The most distinctive residue at this site is a histidine in the middle of three consecutive ones, on a loop of a bacterial cupin. The binder is a nanobody that covers this loop and its surroundings.

Target sequence: MKTIDLNKISPKTVIPGYHGKFVHSDNATLSFWDIEAGHDLPEHSHHHEQTTLVLNGTFQLNIDGNVFTLEKNQLLTIPPNQKHSGTAMTDCKIMDVFCPVREDYR

Starting nanobody: EVQLVESGGGTVQPGGSLRLSCEVSGTNFDDVIVGWDRQAPGKQRELVATISSRDRPHYADSVKGRFAISRDKDKNTVYLEMNNLKPEDTAVYYCDVDYYDSKIGLNTISWGQGTQVTVSS

Computed backbone of the complex, before any changes:
């Protein structure tokens, strides 16, 4: 067993404005995002169930035409294969949990 | 363009077996997650099984122990072996691939057109 210090992980810019740090267990991937205000997350989907928690800021998710505005301490679970998009209304800090492991983030 | 072609569907009696196949083209098959979804009449599409780029399988609880997913990287083909089939397994089965889409800079999913599996009671 070993602690992980996120401050020692270099962030990766996945798309413009989306800067992520990734931690993997045997069964899940945690992603920790710093997101710049006004940047869109293009519509996409993946096999993994995704739980998105806003740690700071306001983030808008669009899921099958339904708009969910998440603020600090609000979370939402996106089912596997569900198309989703989003935008950061402010600078955001967000944690995602993916089950099973997202090997494309390794 | 990513393309998926399913085959191997059909009608079987309860307790029977089928093997579904899906040939995937238009992406690097070694780097993708491939899987199977199904949709029964009047029901939502559900994930059945996936196999990761590192050959790690994952199964829905309803099929664990009865279904086995595998792939052949030389043939760009994913398989679903379905054993001890039950009437509730009746559905259209869709092959899917989770791949990197350079147009959006993210992974996304493409699906095949589906193959019918019918388990008569």
């Amino acid at each position: 067993m070993k602690t992980i210090d996120l401050n020692k992980i270099s962030p990766k810019t996945v798309i413009p404005g989306y800067h992520g740090k990734f931690v993997h267990s045997d069964n899940a991937t945690l992603s920790f995002w710093d997101i710049e205000a006004g940047h869109d997350l293009p519509e996409h989907s993946h096999h993994h169930e995704q739980t998105t928690l806003v740690l700071n800021g306001t983030f808008q998710l669009n899921i099958d035409g339904n708009v969910f505005t998440l603020e600090k301490n609000q979370l939402l679970t996106i089912p596997p294969n569900q198309k989703h998009s989003g935008t950061a209304m402010t600078d955001c800090k967000i944690m995602d949990v993916f089950c099973p492991v997202r090997e494309d983030y390794r | 363009e990513v393309q998926l072609v399913e085959s191997g569907g059909g009608t079987v009696q309860p307790g029977g077996s089928l093997r579904l196949s899906c040939e995937v083209s238009g992406t690097n098959f070694d780097d993708v997650i491939v899987g199977w979804d199904r949709q029964a009449p009047g029901k939502q599409r559900e994930l059945v099984a996936t196999i990761s780029s590192r050959d790690r399988p994952h199964y829905a609880d309803s099929v664990k122990g009865r279904f086995a997913i595998s792939r052949d990287k030389d043939k760009n083909t994913v398989y679903l072996e379905m054993n001890n089939l039950k009437p509730e397994d009746t559905a259209v089965y869709y092959c899917d691939v989770d791949y990197y889409d350079s147009k959006i800079g993210l992974n996304t999913i493409s699906w095949g057109q589906g193959t019918q599996v019918t388990v008569s009671s």

Numbering runs sequentially along each chain, with no antibody scheme. Every structure and effect described here comes from computer prediction rather than measurement.

That histidine is the target's H47, and the nanobody initially surrounds it with I33, T50, D96, D98 and I109. CDR3 continues along the target's H44 and S45 to a nonpolar patch around I15 and P42, while CDR2 faces the target's E103. Each variant is built on and compared with the reference, meaning the best design so far. Substitutions are always in the binder.

## Variant 1: T50R+I109Y

Engineered into the starting design, T50R+I109Y is predicted to loosen binding greatly. Both original residues lie against the target's H47, and I109 also touches S45, H46 and N81 while hydrogen bonding to S45 through its backbone. The variant has no reliable docked structure. Two much larger side chains may overcrowd the loop, though neither can be blamed individually.

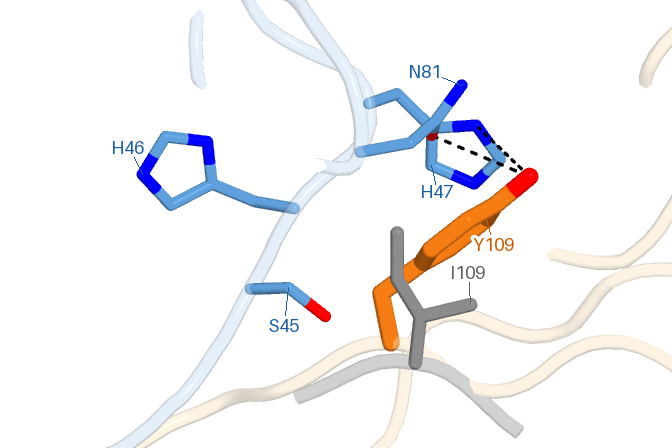
I109Y beside the target's S45, H46, H47 and N81, with the old side chain gray, the new one orange and target residues blue. These views use one predicted model apiece and draw its polar contacts as dashes; only those that persist from model to model count as bonds in the text.

## Variant 2: L106Q

Adding L106Q should make binding far weaker. L106, in CDR3, rests on the target's I15, L41, P42 and H44, and with glutamine the complex can no longer be modelled with confidence. A polar amide is presumably a poor replacement for leucine on such a greasy surface. The substitution is dropped.

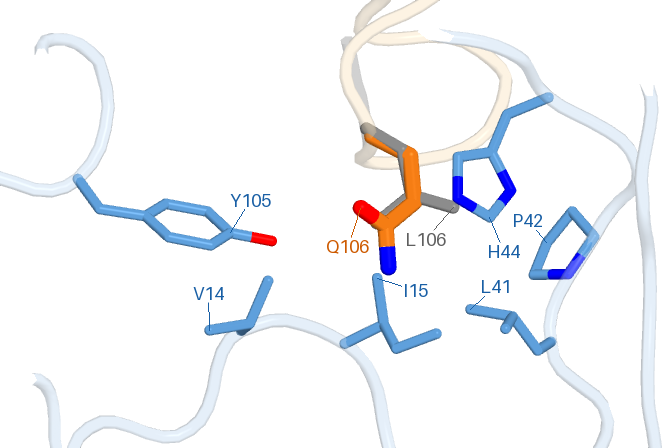
L106Q with the target's I15, L41, P42 and H44.

## Variant 3: D98L+I109Y

For binding the target, D98L+I109Y presumably makes the nanobody far inferior to the reference. D98, in CDR3, sits against the target's H46 and H47 and hydrogen bonds to the H47 backbone, which a leucine side chain cannot do. No dependable binding mode emerges. Tyrosine at 109 is common to this variant and the first, making it a suspect, but the missing carboxylate could matter too.

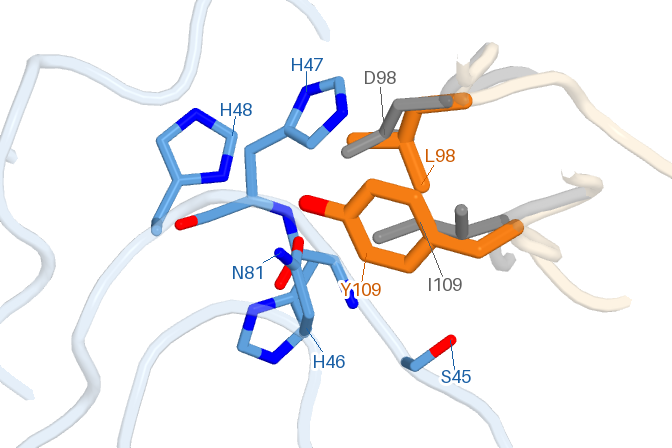
D98L+I109Y laid onto the earlier design's pose, near the target's S45, H46, H47 and N81.

## Variant 4: H58N+D98E

With H58N+D98E, the binder is expected to hold the target more avidly. E98 keeps the hydrogen bond to the backbone of the target's H47 and adds one to its side chain, although it packs less on that residue and comes near the like-charged D104. In CDR2, N58 only grazes the target's P100, where H58 rested, and S52 and R54 give up their hydrogen bonds to the target's E103.

Glutamate's extra reach is a plausible source of the gain, but the two substitutions are not separated. Both enter the new reference.

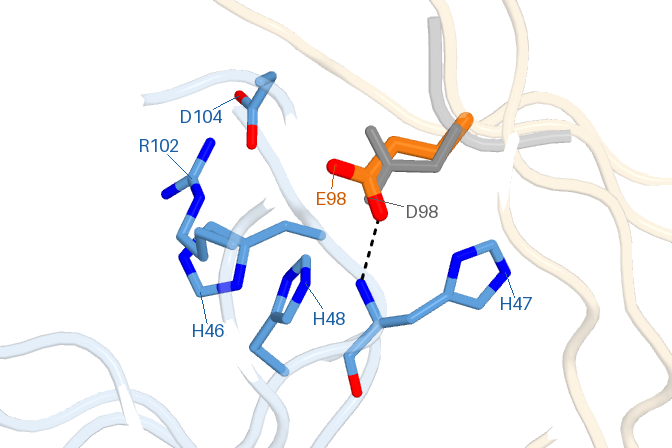
D98E among the target's H46, H47, H48, R102 and D104.

## Variant 5: I109L

I109L is likely a wash for predicted binding. Leucine preserves the backbone hydrogen bond to the target's S45 and the packing on S45, H46, H47 and N81, while the binder's framework L47 slips off the target's P80. The position seems to accept either aliphatic shape, and the reference keeps isoleucine.

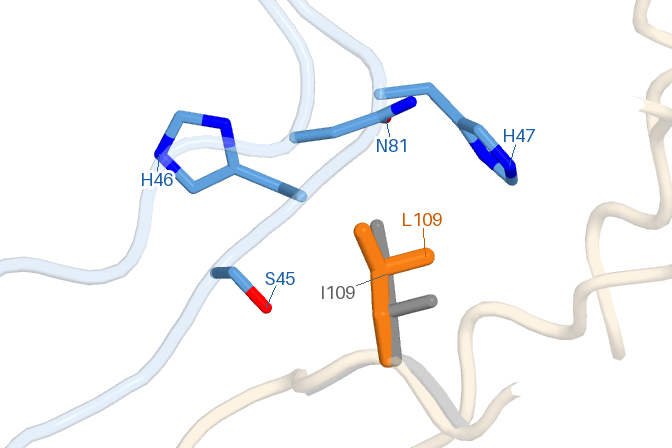
I109L against the target's S45, H46, H47 and N81.

## Variant 6: N58Y+N107L

Introduced into the reference, N58Y+N107L weakens predicted binding. Y58 finds no lasting contact despite its size. In CDR3, N107 hydrogen bonds to the target's D104, whereas leucine only packs on D104 and H46. Putting hydrocarbon next to a carboxylate in place of a hydrogen bond partner could explain the loss, though Y58 may contribute.

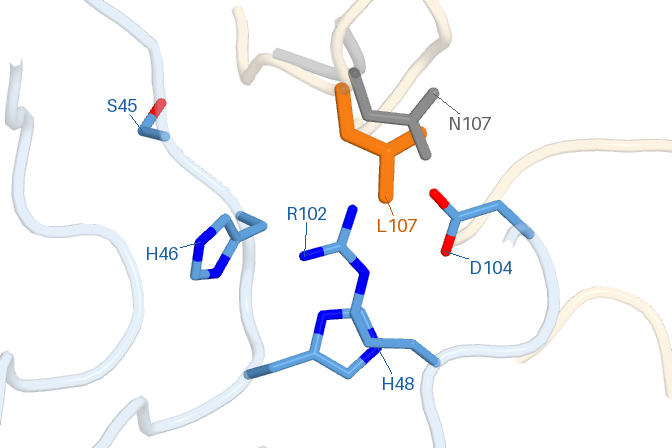
N107L near the target's H46, R102 and D104.

## Variant 7: R56Y+N107D

Adding R56Y+N107D should make binding weaker. In CDR2, Y56 packs on the target's E103, which R56 only brushes in this reference. D107 and the binder's E98 both form salt bridges with the target's R102, but D107 loses the hydrogen bond to the target's D104 and puts a negative charge beside it. That repulsion, or the removal of an arginine near an acidic surface, may outweigh the new ion pairs.

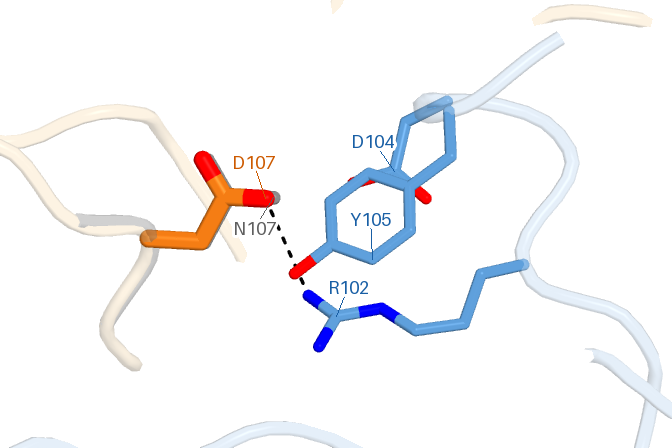
N107D with the target's R102 and D104.

## Variant 8: L106I+I109T

In terms of binding, L106I+I109T is presumably inferior to the reference. L106 touches the target's I15, P42 and H44, but isoleucine keeps only H44. T109 hydrogen bonds to the target's S45, yet its packing shrinks to H46 alone. Both positions cover less surface, and the first suggests that being hydrophobic is not enough at 106 without a suitable shape.

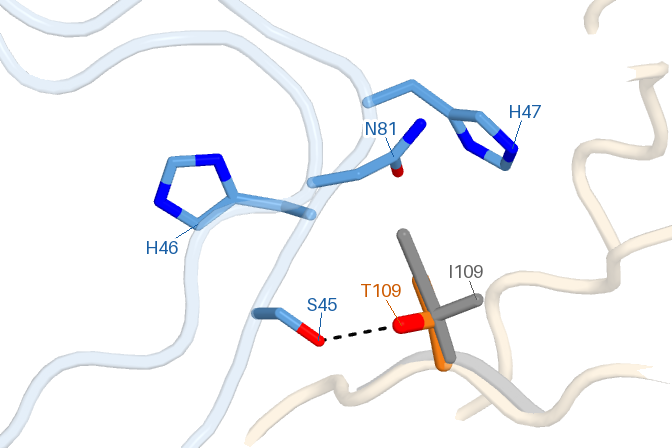
I109T beside the target's S45, H46, H47 and N81.

## Variant 9: I104G

With I104G, the nanobody may well bind much less avidly. I104, in CDR3, leans on the target's P42, and the glycine variant gives no trustworthy complex. Glycine removes that nonpolar contact and makes the backbone more flexible, which might also unsettle nearby L106. A modest-looking contact can evidently belong to an important residue.

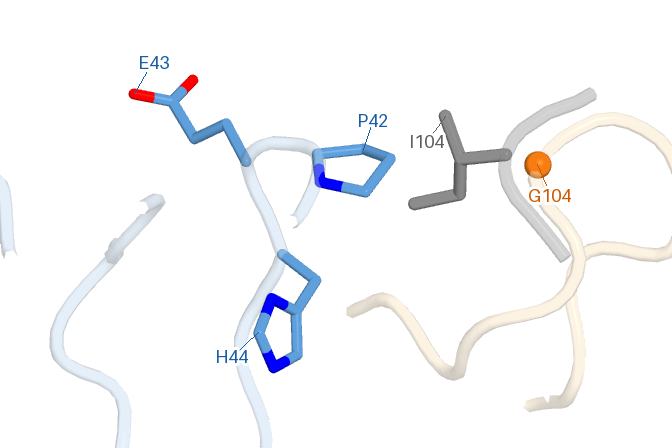
I104G next to the target's P42, E43 and H44.

## Variant 10: T50H+L106Q

T50H+L106Q is likely a setback for binding. H50, in CDR2, retains threonine's contact with the target's H47 and extends to P100, and the binder's R54 settles onto the target's E103. Q106, however, holds only the target's H44, abandoning I15 and P42. This fits the earlier result for glutamine. The drop is smaller here, but the reference has also changed, so T50H cannot be credited with cushioning it.

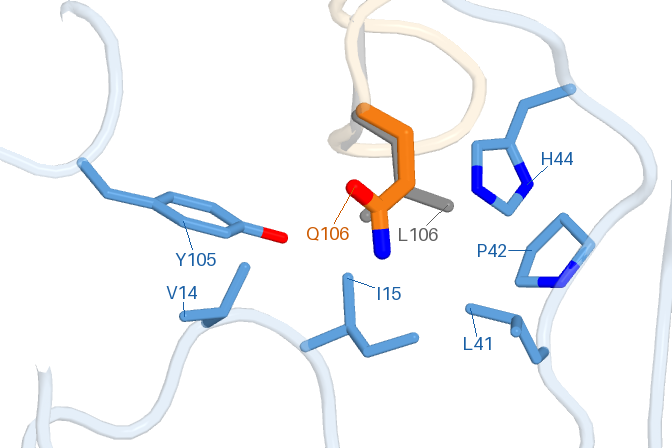
L106Q near the target's I15, L41, P42 and H44.

## Variant 11: S52R+L106E

Built into the reference, S52R+L106E is predicted to loosen binding severely. S52, in CDR2, has no persistent target contact at this stage, while L106 covers the target's I15, P42 and H44. The variant cannot be placed confidently. A charge on the nonpolar patch is probably costly, although the bulky arginine could cause trouble of its own.

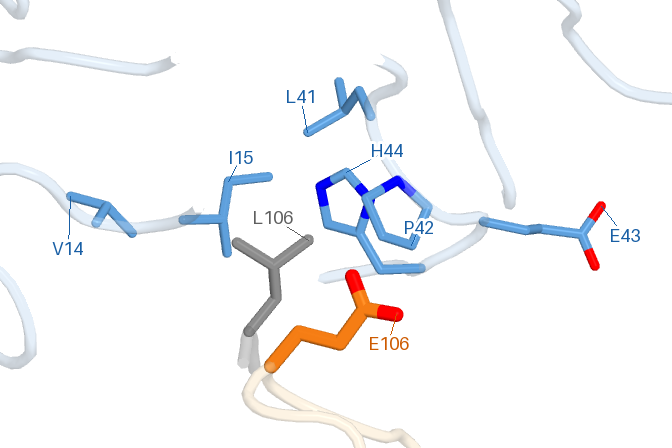
L106E in the variant laid onto the earlier design's pose, with the target's I15, L41, P42 and H44.

## Variant 12: R56Y+N107Y

Adding R56Y+N107Y should make binding much weaker. This time Y56 makes no stable contact, and Y107 lies against the target's D104 without asparagine's hydrogen bond. Leucine, aspartate and tyrosine at 107 all lose that bond and all appear in poorer variants. That argues for asparagine, with the caveat that each comes with a second substitution.

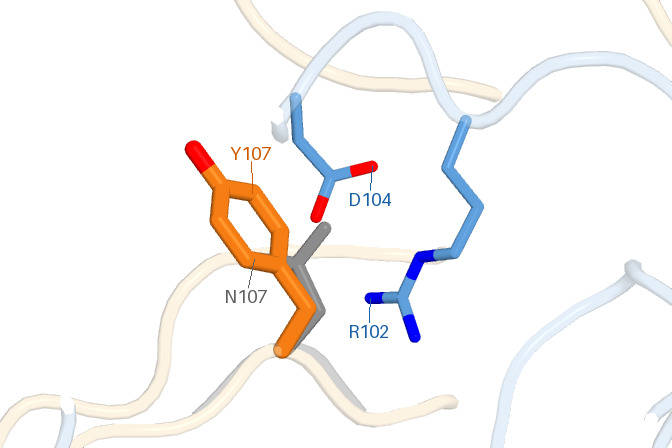
N107Y with the target's R102 and D104.

## Variant 13: R54S+L106F

As a binder, R54S+L106F presumably falls short of the reference. Yet S54 hydrogen bonds to the target's E103, which R54 hardly reaches here, and F106 spreads over the target's V14, I15, L41, P42 and H44, more surface than leucine covers. The contacts do not explain the decline, and a broader footprint is clearly no guarantee of a better prediction.

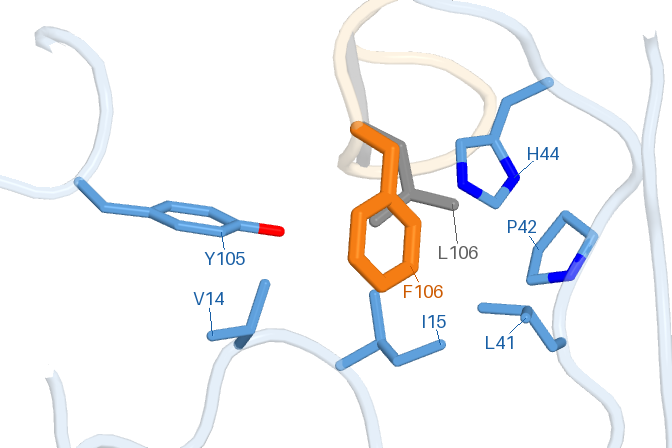
L106F over the target's V14, I15, L41, P42 and H44.

## Variant 14: S52N+T108Y

With S52N+T108Y, the nanobody may well bind much as before. N52 just skims the target's E103. In CDR3, Y108 keeps threonine's packing on the target's H44, adds K83, and hydrogen bonds to S45 backbone to backbone. The binder's N107 also pairs with that backbone but stops packing on the target's D104. There seems to be room for a ring at 108, with no net benefit in this pair, so the reference stands.

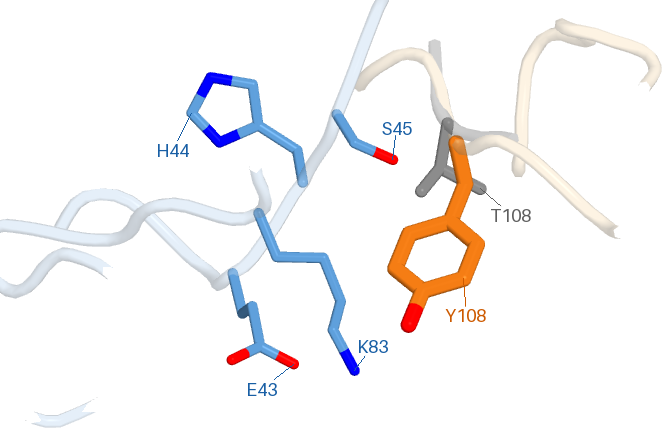
T108Y alongside the target's H44, S45 and K83.

## Variant 15: P57T

P57T is likely an improvement in predicted binding. Neither proline nor threonine at this CDR2 position makes a sustained target contact, though the binder's W111 gains packing on the target's N81. Direct contacts at 57 therefore offer no explanation. Removing proline's backbone constraint may let CDR2 sit more comfortably. T57 joins the reference.

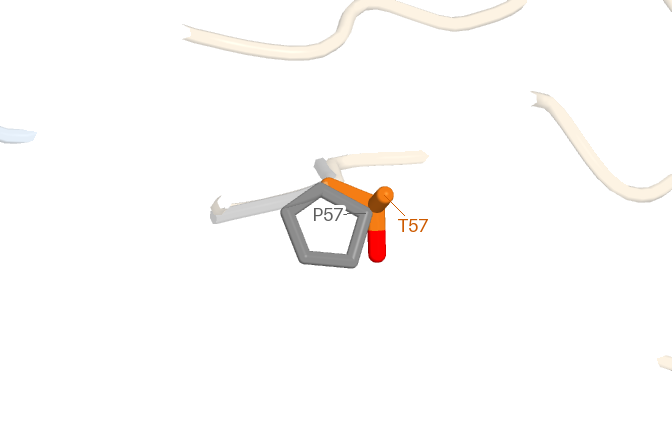
P57T, with no target residue close enough to be drawn.

## Variant 16: R54L+I104V

Engineered into the new reference, R54L+I104V sharply loosens predicted binding. R54 now packs on the target's E103, despite the like-charged R106 nearby, and leucine loses that contact. V104 still touches the target's P42, but the binder's T108 loses both its packing on the target's H44 and its hydrogen bond to S45. The damage could start with the missing arginine, with a shift in CDR3, or both.

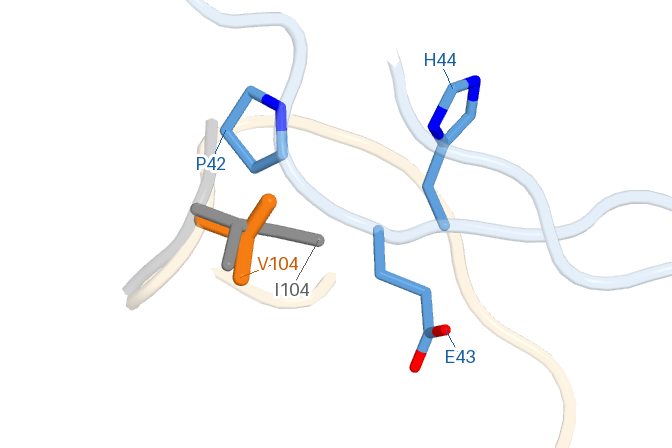
I104V next to the target's P42, E43 and H44.

## Variant 17: I33E+I109V

Adding I33E+I109V should make binding tighter. In CDR1, E33 keeps isoleucine's packing on the target's H47 and adds a hydrogen bond to it. The smaller V109 withdraws from the target's H47 and N81 but keeps its contacts with S45 and H46, including the backbone hydrogen bond. Meanwhile the binder's L47 and E98 pack onto the target's H47, and D96 gains a hydrogen bond to the target's N81.

A carboxylate suits a histidine's hydrogen bond donors, and valine may leave room for its neighbors to close in. Their shares are unknown, and both are carried forward.

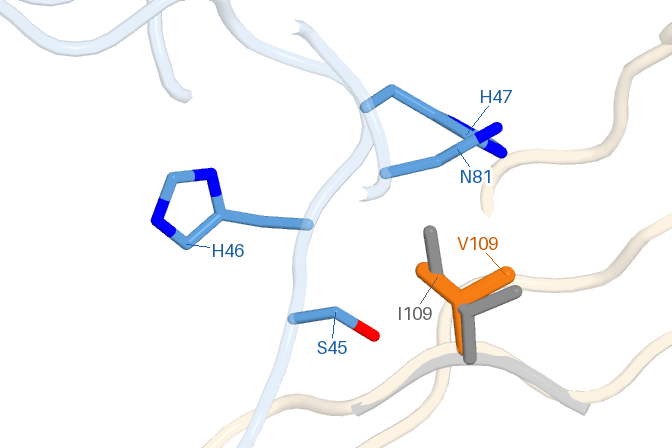
I109V with the target's S45, H46, H47 and N81.

## Variant 18: R56A+E98K

For target binding, R56A+E98K presumably ranks far below the reference. Here R56 forms a salt bridge with the target's E103 and hydrogen bonds to the D26 backbone, while E98 bonds to both the backbone and side chain of the target's H47. No convincing complex is obtained. Alanine cannot replace the arginine's interactions and lysine cannot accept the glutamate's hydrogen bonds, so either loss could be responsible.

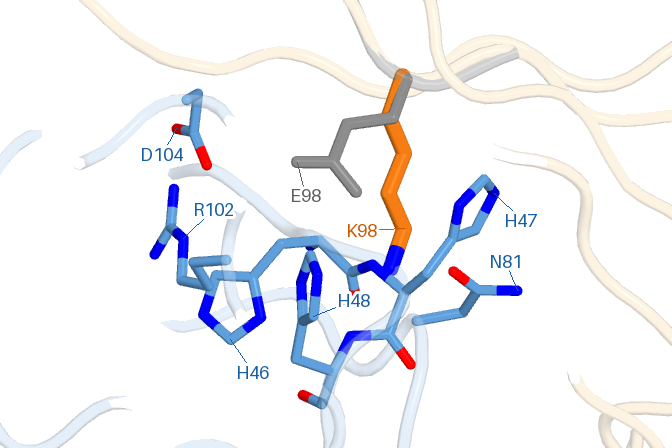
E98K in the variant laid onto the earlier design's pose, near the target's H46, H47, R102 and D104.

## What this target wants

The best design overall is variant 17, which carries I33E+P57T+H58N+D98E+I109V. It is predicted to bind far better than the starting nanobody, with a confidently modelled interface.

Final nanobody: EVQLVESGGGTVQPGGSLRLSCEVSGTNFDDVEVGWDRQAPGKQRELVATISSRDRTNYADSVKGRFAISRDKDKNTVYLEMNNLKPEDTAVYYCDVEYYDSKIGLNTVSWGQGTQVTVSS

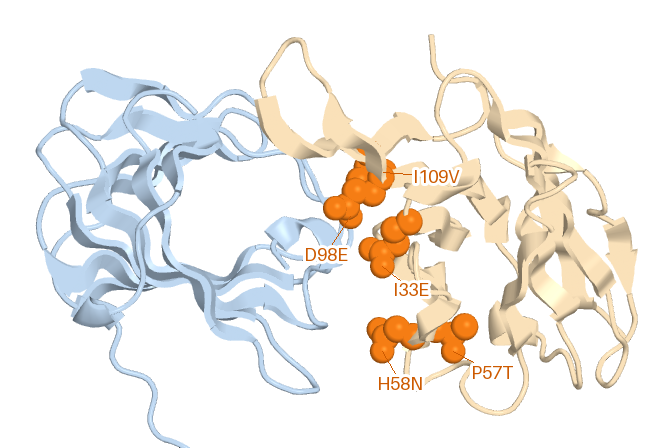
The whole final complex, with the target pale blue, the binder pale orange and side chains that differ from the start as orange spheres.

The predictions favor surrounding the target's H47 with carboxylates, supplied by the binder's E33, D96 and E98, with L47 and T50 packing alongside. The binder's D37 and D96 hydrogen bond to the target's N81, and W111 rests against it. Position 109 does best with an aliphatic residue (valine, isoleucine or leucine) whose backbone bonds to the target's S45, while 108 appears more tolerant of size.

On the nonpolar patch around the target's I15 and P42, the favored binder residues are I104 and L106. On the acidic side, they are N107 facing the target's D104 and arginines at 54 and 56 facing E103, though that evidence comes from paired substitutions. Threonine is preferred to proline at 57, even without touching the target.

The predictions argue most directly against glycine at 104 and polar residues at 106. From paired substitutions, they also caution against tyrosine at 109, removing the acid at 98, and giving up the hydrogen bond from 107 for extra packing or a salt bridge.